# Designing a nanobody against a Myxococcales macro domain protein

The target is a macro domain-containing protein from Myxococcales.

Target sequence: MPTTFVKGDLFEDTKDVPSPRAFAFAADCSGAMDKGIAVAFKKRWPAFAEAYRARAEAGKMQLGDVFMWRDGDVVVYALGIQHGEKKAKVSTLARALETMATRAEGDGVTRITLPRIGAGKGGIDPARVKRVLVETGVVSPVALVVFEQFVRRAPAP

Starting nanobody, numbered sequentially: QVQLVESGGGLVRTGGSLRLSCAASGSDTDVYWFKWYRQAPGLQREWIATILPAGRTLYASSVEGRFTGSRENEETVYLYLNNLEPEDTAVYYCEVRDLVESVDYWGQGTQVTVSS

Predicted starting complex, target first:
Amino acid sequence: MPTTFVKGDLFEDTKDVPSPRAFAFAADCSGAMDKGIAVAFKKRWPAFAEAYRARAEAGKMQLGDVFMWRDGDVVVYALGIQHGEKKAKVSTLARALETMATRAEGDGVTRITLPRIGAGKGGIDPARVKRVLVETGVVSPVALVVFEQFVRRAPAP
Amino acid sequence: QVQLVESGGGLVRTGGSLRLSCAASGSDTDVYWFKWYRQAPGLQREWIATILPAGRTLYASSVEGRFTGSRENEETVYLYLNNLEPEDTAVYYCEVRDLVESVDYWGQGTQVTVSS
């Protein structure tokens, strides 16, 4: 399914998505959620953050791994892309995205919402990230929707 | 730049099996997918399988159920050819997509010959 790229609030602009609402983000294999978009995920789903930290502390989160967490009609995928300040590889991202997309069909997920994956220190070049997301969409059994520019919105009434 | 080495071809009887391998090497390789193709004498090259980064494999209908792809790591894949038939006789080629250069690389090919 072709990957789509949009602007908006990844959390508020997805309230109409069929259940389960699935989200993914590039995570640090250490379990840290104190930088970038991970902070927003931790604030929104503290139970997810605790479960992810426990998995990472148990040594079960290696580069390329995907952790799935579900609470009611919400699913969150942590993609193991970074490990501290080591340079992230685009091949690691590609492997994690495919693992997530393949698993998501079995999880009853039809669409996964992702933020922009950053290219900060130790990050992946944005052009390469976009190529991987496009290539993943060509063969993905589920829709990938990437919010390239996060624009915070007030919650709808 | 990426260099590809295919291996594992040979002569086998009908009903036999072979394992082909494709290994990518070179500095700065970030290989996305591997594709297998084959070309029989006088025919056009035919796509037969795609092995994705995490090992999921897509097959052409002509080989589905008989061929199995697997991915050992980021740089190496296998194609298991089972229940081979004379119509499977061809040169088998590996192609990779390199995400660094956004270009495709090809190997030299490996000959598979299936005798009656």

All structures and binding effects here are computed, and none has been tested experimentally.

## Trial 1: S102W

The binder's S102, in CDR3, only grazes target R131. Does S102W send binding up, down, or leave it flat?

Prediction: Up. Tryptophan packs against target R131, V132 and E135. Its broad ring probably buries surface that serine cannot reach, outweighing the lost salt bridge between binder R97 and target E135. This design becomes the incumbent, the best so far.

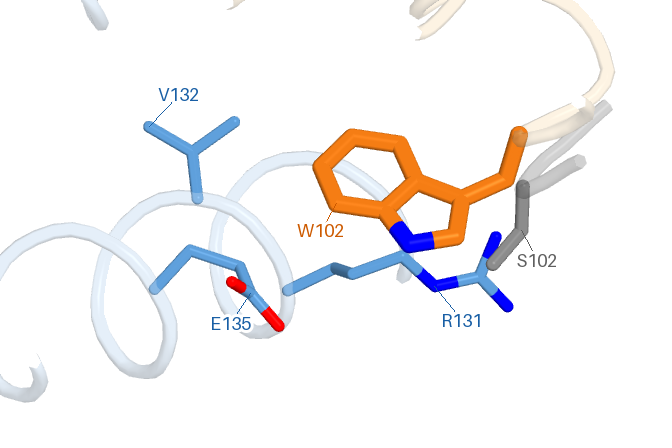
S102W beside target R131, V132 and E135, with the old side chain gray, the new one orange and target residues blue. These views use one predicted model apiece and draw its polar contacts as dashes; the text goes by what most predictions agree on, which may be fewer bonds.

## Trial 2: L52F/A54P

In CDR2, L52 rests against target E98 and V139, while A54 contacts E98 and hydrogen-bonds to it through the backbone. Is L52F/A54P deleterious to binding?

Prediction: Yes, severely. No reliable binding arrangement emerges. Proline lacks the backbone NH needed to donate a hydrogen bond, and phenylalanine may crowd the site, but either could be responsible.

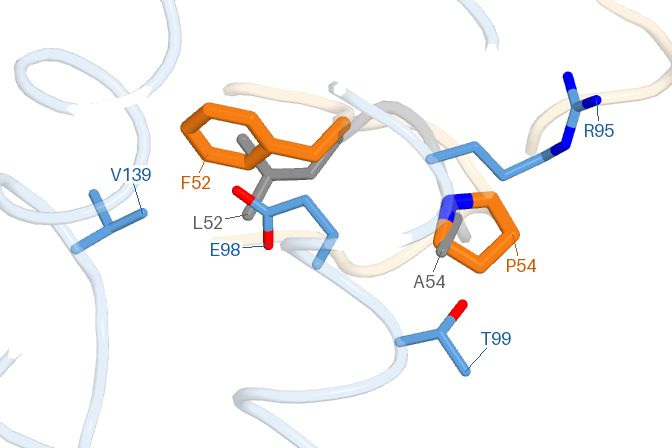
L52F/A54P with target R95, E98, T99 and V139.

## Trial 3: T29I/W102Y

T29 in CDR1 brushes target K89, and W102 covers target R131, V132 and E135. If we introduce T29I/W102Y, should we expect improvement?

Prediction: No, expect a decline. I29 finds no lasting contact. Y102 keeps target R131 and hydrogen-bonds to E135, but loses V132. Binder R97 regains its salt bridge, so polar gains may not repay the lost packing, though T29I could also contribute.

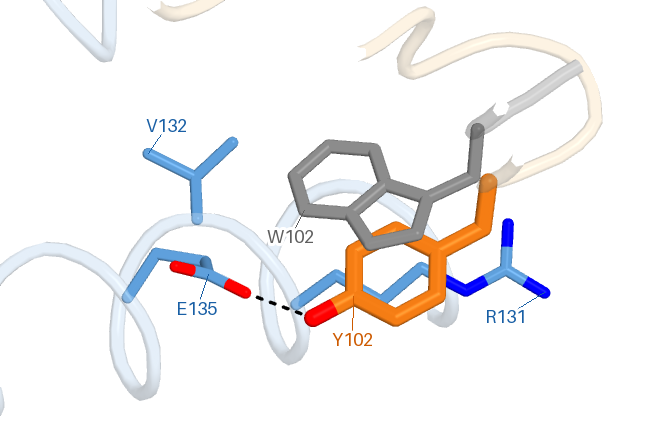
W102Y with target R131, V132 and E135.

## Trial 4: A54T/W102D

A54 holds target E98, and W102 lies against target R131, V132 and E135. Could you say whether A54T/W102D is favourable?

Prediction: No, highly unfavourable. The complex cannot be modelled with confidence. Branched threonine may fit the CDR2 turn poorly, while aspartate removes the ring and brings negative charge near target E135.

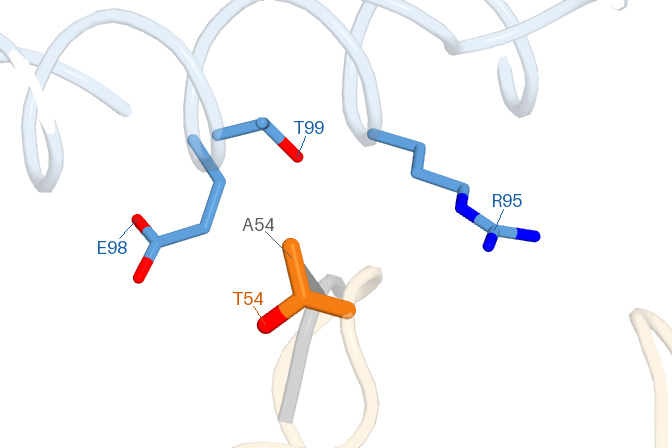
A54T with target R95, E98 and T99.

## Trial 5: P53G/L58G

In CDR2, P53 sits against target A94 and R95, and L58 against target V139. Up, down, or flat: what does P53G/L58G do to binding?

Prediction: Up, by a wide margin. G53 hydrogen-bonds through its backbone to target E98, while G58 only skims V138 and V139. The binder shifts, and its W33 takes over from Y32 against target A94 and E135, also reaching V132. A freed backbone NH and reduced bulk may together permit closer seating. Both mutations enter the incumbent.

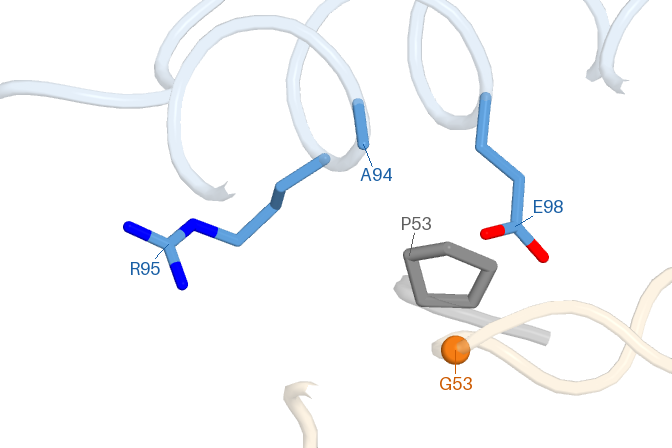
P53G with target A94, R95 and E98.

## Trial 6: G53Y/G58L/W102G/D104N

G53 bonds to target E98, G58 skims V138 and V139, and W102 now meets target V90, R128 and R131. D104 in CDR3 has no regular partner. Is G53Y/G58L/W102G/D104N deleterious?

Prediction: Yes, strongly. Y53 keeps the bond and adds target A94 and R95, and L58 regains V139, but G102 hardly reaches R131 and N104 stays unengaged. As the binder moves, its W33 leaves target A94 and V132, and its K35 loses a salt bridge to target E135. Local gains apparently cannot offset these losses.

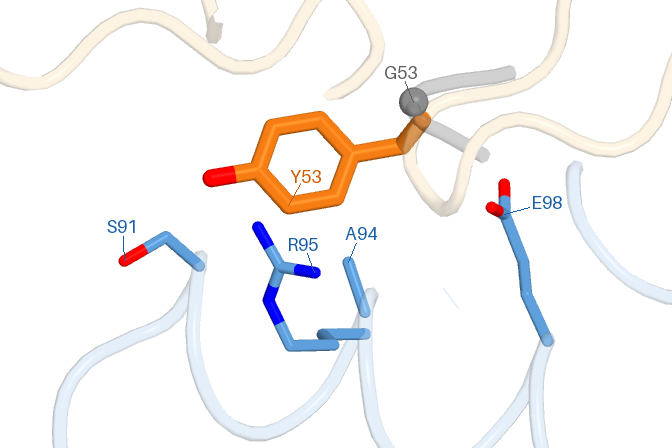
G53Y with target S91, A94, R95 and E98.

## Trial 7: G53Y/R56W/G58L/R97D

Near G53 and G58, binder R56 hydrogen-bonds to target E98, T102 and V139 and lies against P141. In CDR3, R97 sits near the similarly charged target R131. Should we expect G53Y/R56W/G58L/R97D to improve the binder?

Prediction: No, expect a steep decline. No trustworthy complex appears. Three bulkier residues may overfill the CDR2 contact, masking any relief from reversing the charge at 97.

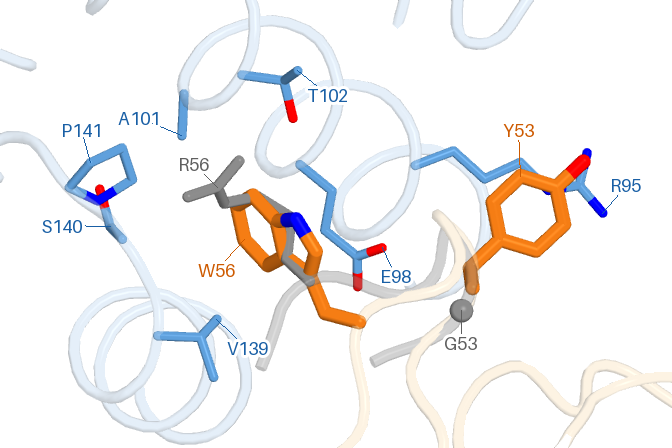
G53Y/R56W with target R95, E98, A101, T102 and V139 to P141.

## Trial 8: G53P/T57V/G58L/W102S

G53 bonds to target E98, T57 and G58 brush target V139, and W102 covers target V90, R128 and R131. Would G53P/T57V/G58L/W102S be a favourable change?

Prediction: No, very unfavourable. P53 touches target A94 and R95 but loses the backbone bond. L58 regains V139, V57 has no stable partner, and S102 only grazes R131. Binder W33 and K35 lose the same contacts as in trial 6, suggesting that the incumbent's seating depends on the reverted positions.

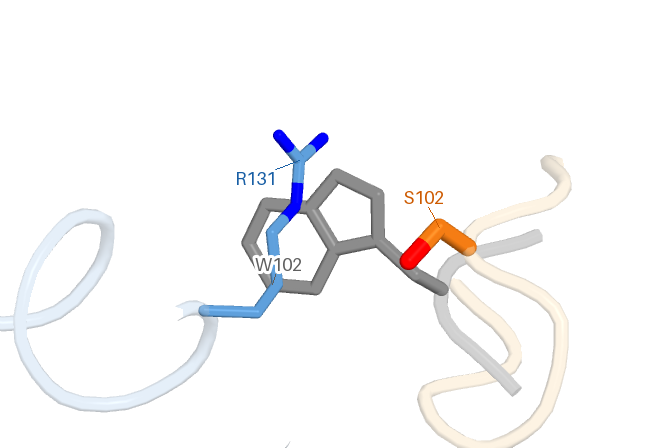
W102S near target R131, with the old binder superimposed on the new pose.

## Trial 9: R56K

Binder R56 contacts target E98, V139 and P141, with side-chain hydrogen bonds to T102 and the V139 backbone. Does R56K move binding up, down, or neither?

Prediction: Down, sharply. Lysine keeps the backbone bond to target E98 and the packing on E98 and V139, but loses P141 and both side-chain bonds. Binder T50 also leaves target V138. In this setting, charge alone apparently cannot replace arginine's branched set of donors.

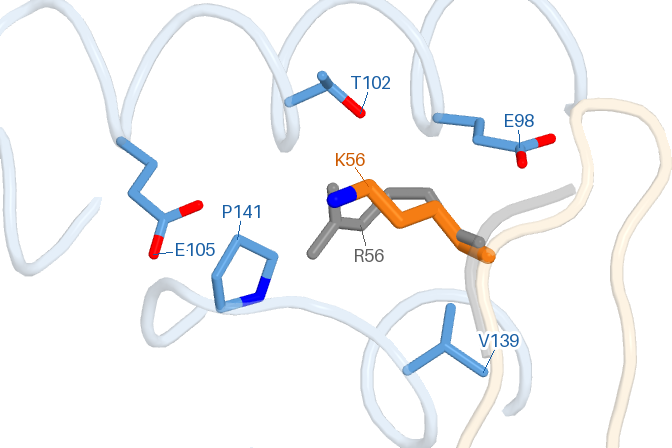
R56K with target E98, T102, E105, V139 and P141.

## Trial 10: R97Y/V100D

In CDR3, R97 faces the positive target R131, and V100 has no consistent contact. Is R97Y/V100D deleterious?

Prediction: No, it is about neutral. Y97 packs against and hydrogen-bonds to target R131, while D100 touches target K89 and bonds to S91. Binder T50 loses target V138, but the contacts do not fully explain why the additions bring no gain. The incumbent stays.

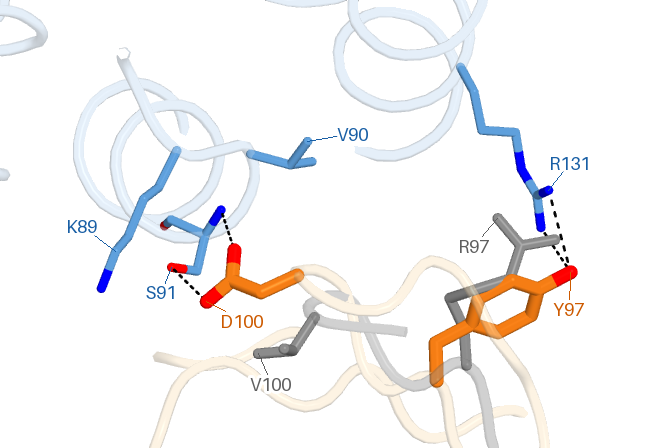
R97Y/V100D with target K89, V90, S91 and R131.

## Trial 11: G55S

G55 in CDR2 makes a backbone hydrogen bond to target E98. If we introduce G55S, should the binder improve?

Prediction: No, expect a large decline. S55 loses that bond and the binder shifts. Its D30 gains contacts around target K89 to S91, but its K35 loses target E135, and its W47 and T50 lose target V138. The turn probably needs a backbone shape that glycine adopts most easily.

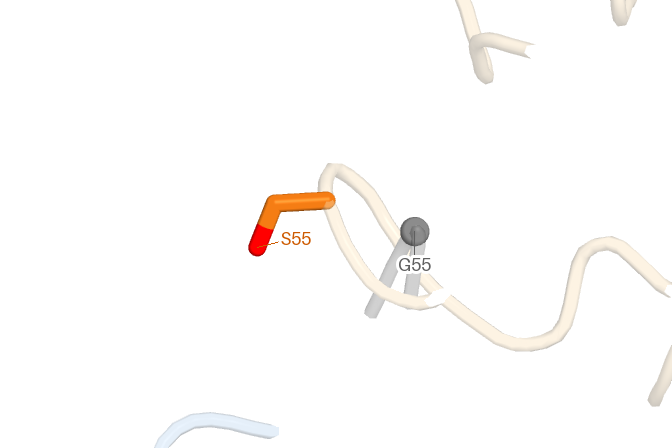
G55S, with the old binder superimposed on the new pose and no target residue near enough to draw.

## Trial 12: L52V/G53V

L52 leans on target V139, and G53 bonds to target E98. Is L52V/G53V favourable for binding?

Prediction: No, markedly unfavourable. V52 touches target E98 and V139, and V53 keeps the bond. Binder R56 even gains a salt bridge to target E105, but binder G55 loses E98, W33 loses A94 and T50 loses V138. Adjacent residues that branch close to the backbone may distort the loop.

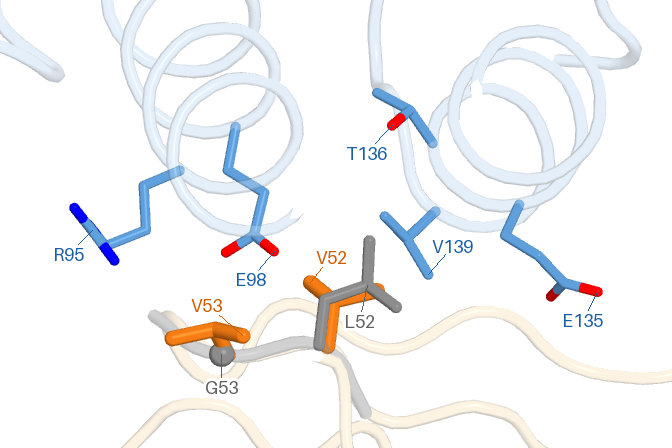
L52V/G53V with target R95, E98, E135, T136 and V139.

## Trial 13: T50N/G55E/R56M/G58S

T50 rests on target V138 and V139, which G58 skims. G55 and R56 both bond to target E98, and R56 also to T102 and V139. Up, down, or flat for T50N/G55E/R56M/G58S?

Prediction: Down, heavily. N50 and S58 hold no contact. E55 touches target T102 and M56 packs against E98 and V139, but their hydrogen bonds are gone and the binder shifts. Losing G55 could suffice, judging from trial 11, and polar residues probably suit the target's valines poorly.

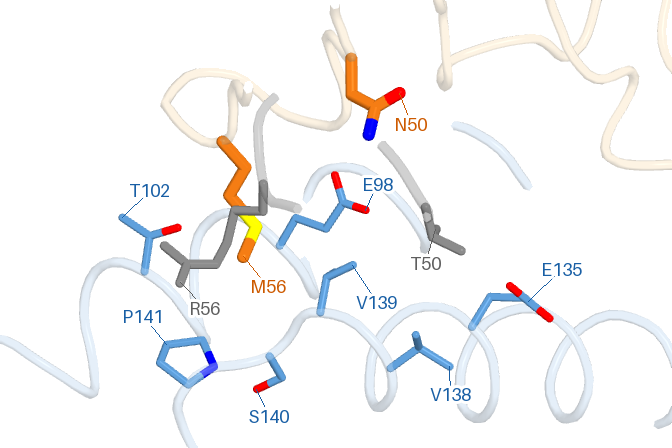
T50N/R56M with target E98, T102, E135 and V138 to P141.

## Trial 14: G53Q/R56K/R97Y/V100D

G53 bonds to target E98, R56 spans target E98, T102, V139 and P141, R97 faces target R131, and V100 is unengaged. Is G53Q/R56K/R97Y/V100D deleterious?

Prediction: No, it is advantageous. Q53 keeps the E98 bond, packs against target R95 and hydrogen-bonds to the backbone of target S91 and R95. K56 now forms a salt bridge with target E105 and touches S140. Y97 and D100 repeat their trial 10 contacts.

R56K alone was predicted to hurt and R97Y/V100D to be neutral, so glutamine's added bonds may tip the balance, or the mutations may depend on one another. All four enter the incumbent.

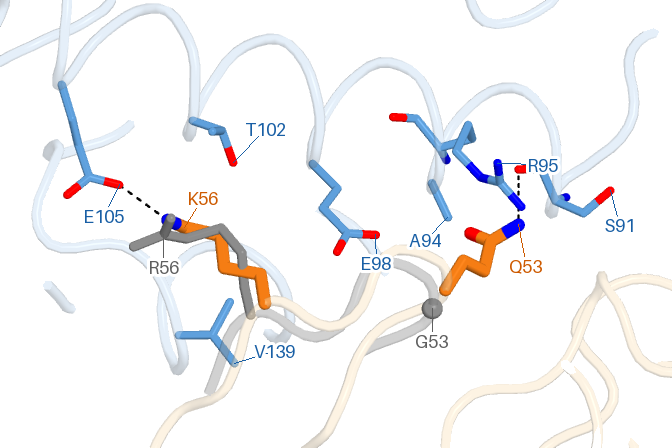
G53Q/R56K with target S91, A94, R95, E98, T102, E105 and V139.

## Trial 15: Q53I/A54H/T57Y/L99Q

Q53 bonds to target S91, R95 and E98, A54 holds E98, and T57 brushes V139. L99 in CDR3 lies against target V90 and S91. Should we expect improvement from Q53I/A54H/T57Y/L99Q?

Prediction: No, expect a major decline. No dependable arrangement is found. Isoleucine cannot make glutamine's side-chain bonds, histidine may crowd the turn, and Q99 gives up hydrophobic character, but their shares cannot be separated.

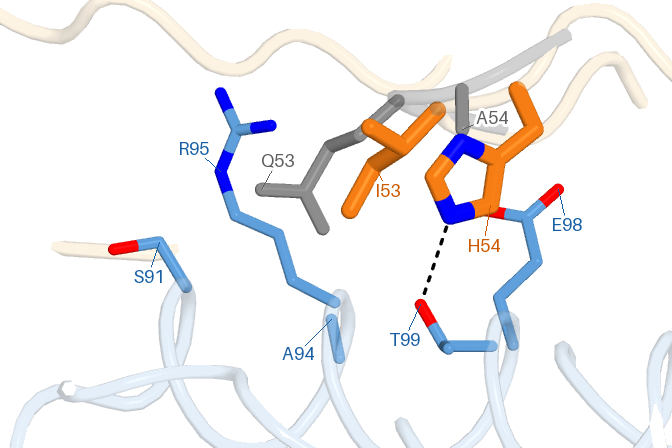
Q53I/A54H with target S91, A94, R95, E98 and T99.

## The final design

The best design comes from trial 14 and carries P53Q/R56K/L58G/R97Y/V100D/S102W. Its interface is modelled confidently, and it is predicted to bind far better than the start.

Final sequence: QVQLVESGGGLVRTGGSLRLSCAASGSDTDVYWFKWYRQAPGLQREWIATILQAGKTGYASSVEGRFTGSRENEETVYLYLNNLEPEDTAVYYCEVYDLDEWVDYWGQGTQVTVSS

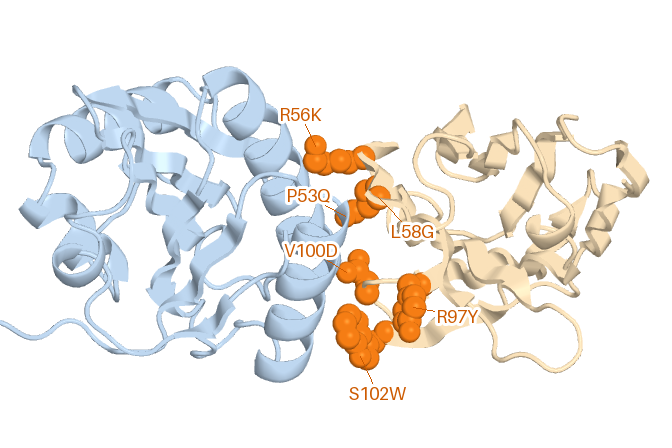
The final complex, with the target pale blue, the binder pale orange and side chains that differ from the start as orange spheres.

## What this target wants

The predictions favor a CDR2 backbone, binder positions 53 to 56, that hydrogen-bonds to target E98. That goes with small A54, glycine at 55 and 58, and glutamine at 53 reaching the target helix. Position 56 suits a long positive side chain: arginine, or lysine when accompanied by Q53, Y97 and D100.

They also favor nonpolar cover: binder W33 on target A94 and V132, W47 on V138, T50 and L52 on V139, L99 on V90, and tryptophan at 102 against R131. Binder K35 pairs with target E135. Y97 and D100 add hydrogen bonds to target R131 and S91, though the pair alone is predicted to be neutral.

The predictions disfavor replacing G55 and, with less certainty because other mutations came along, shrinking W102, restoring L58, or crowding positions 52 to 54 with rings or branched residues. A new local contact seems to be worth little if it unseats the rest of the binder.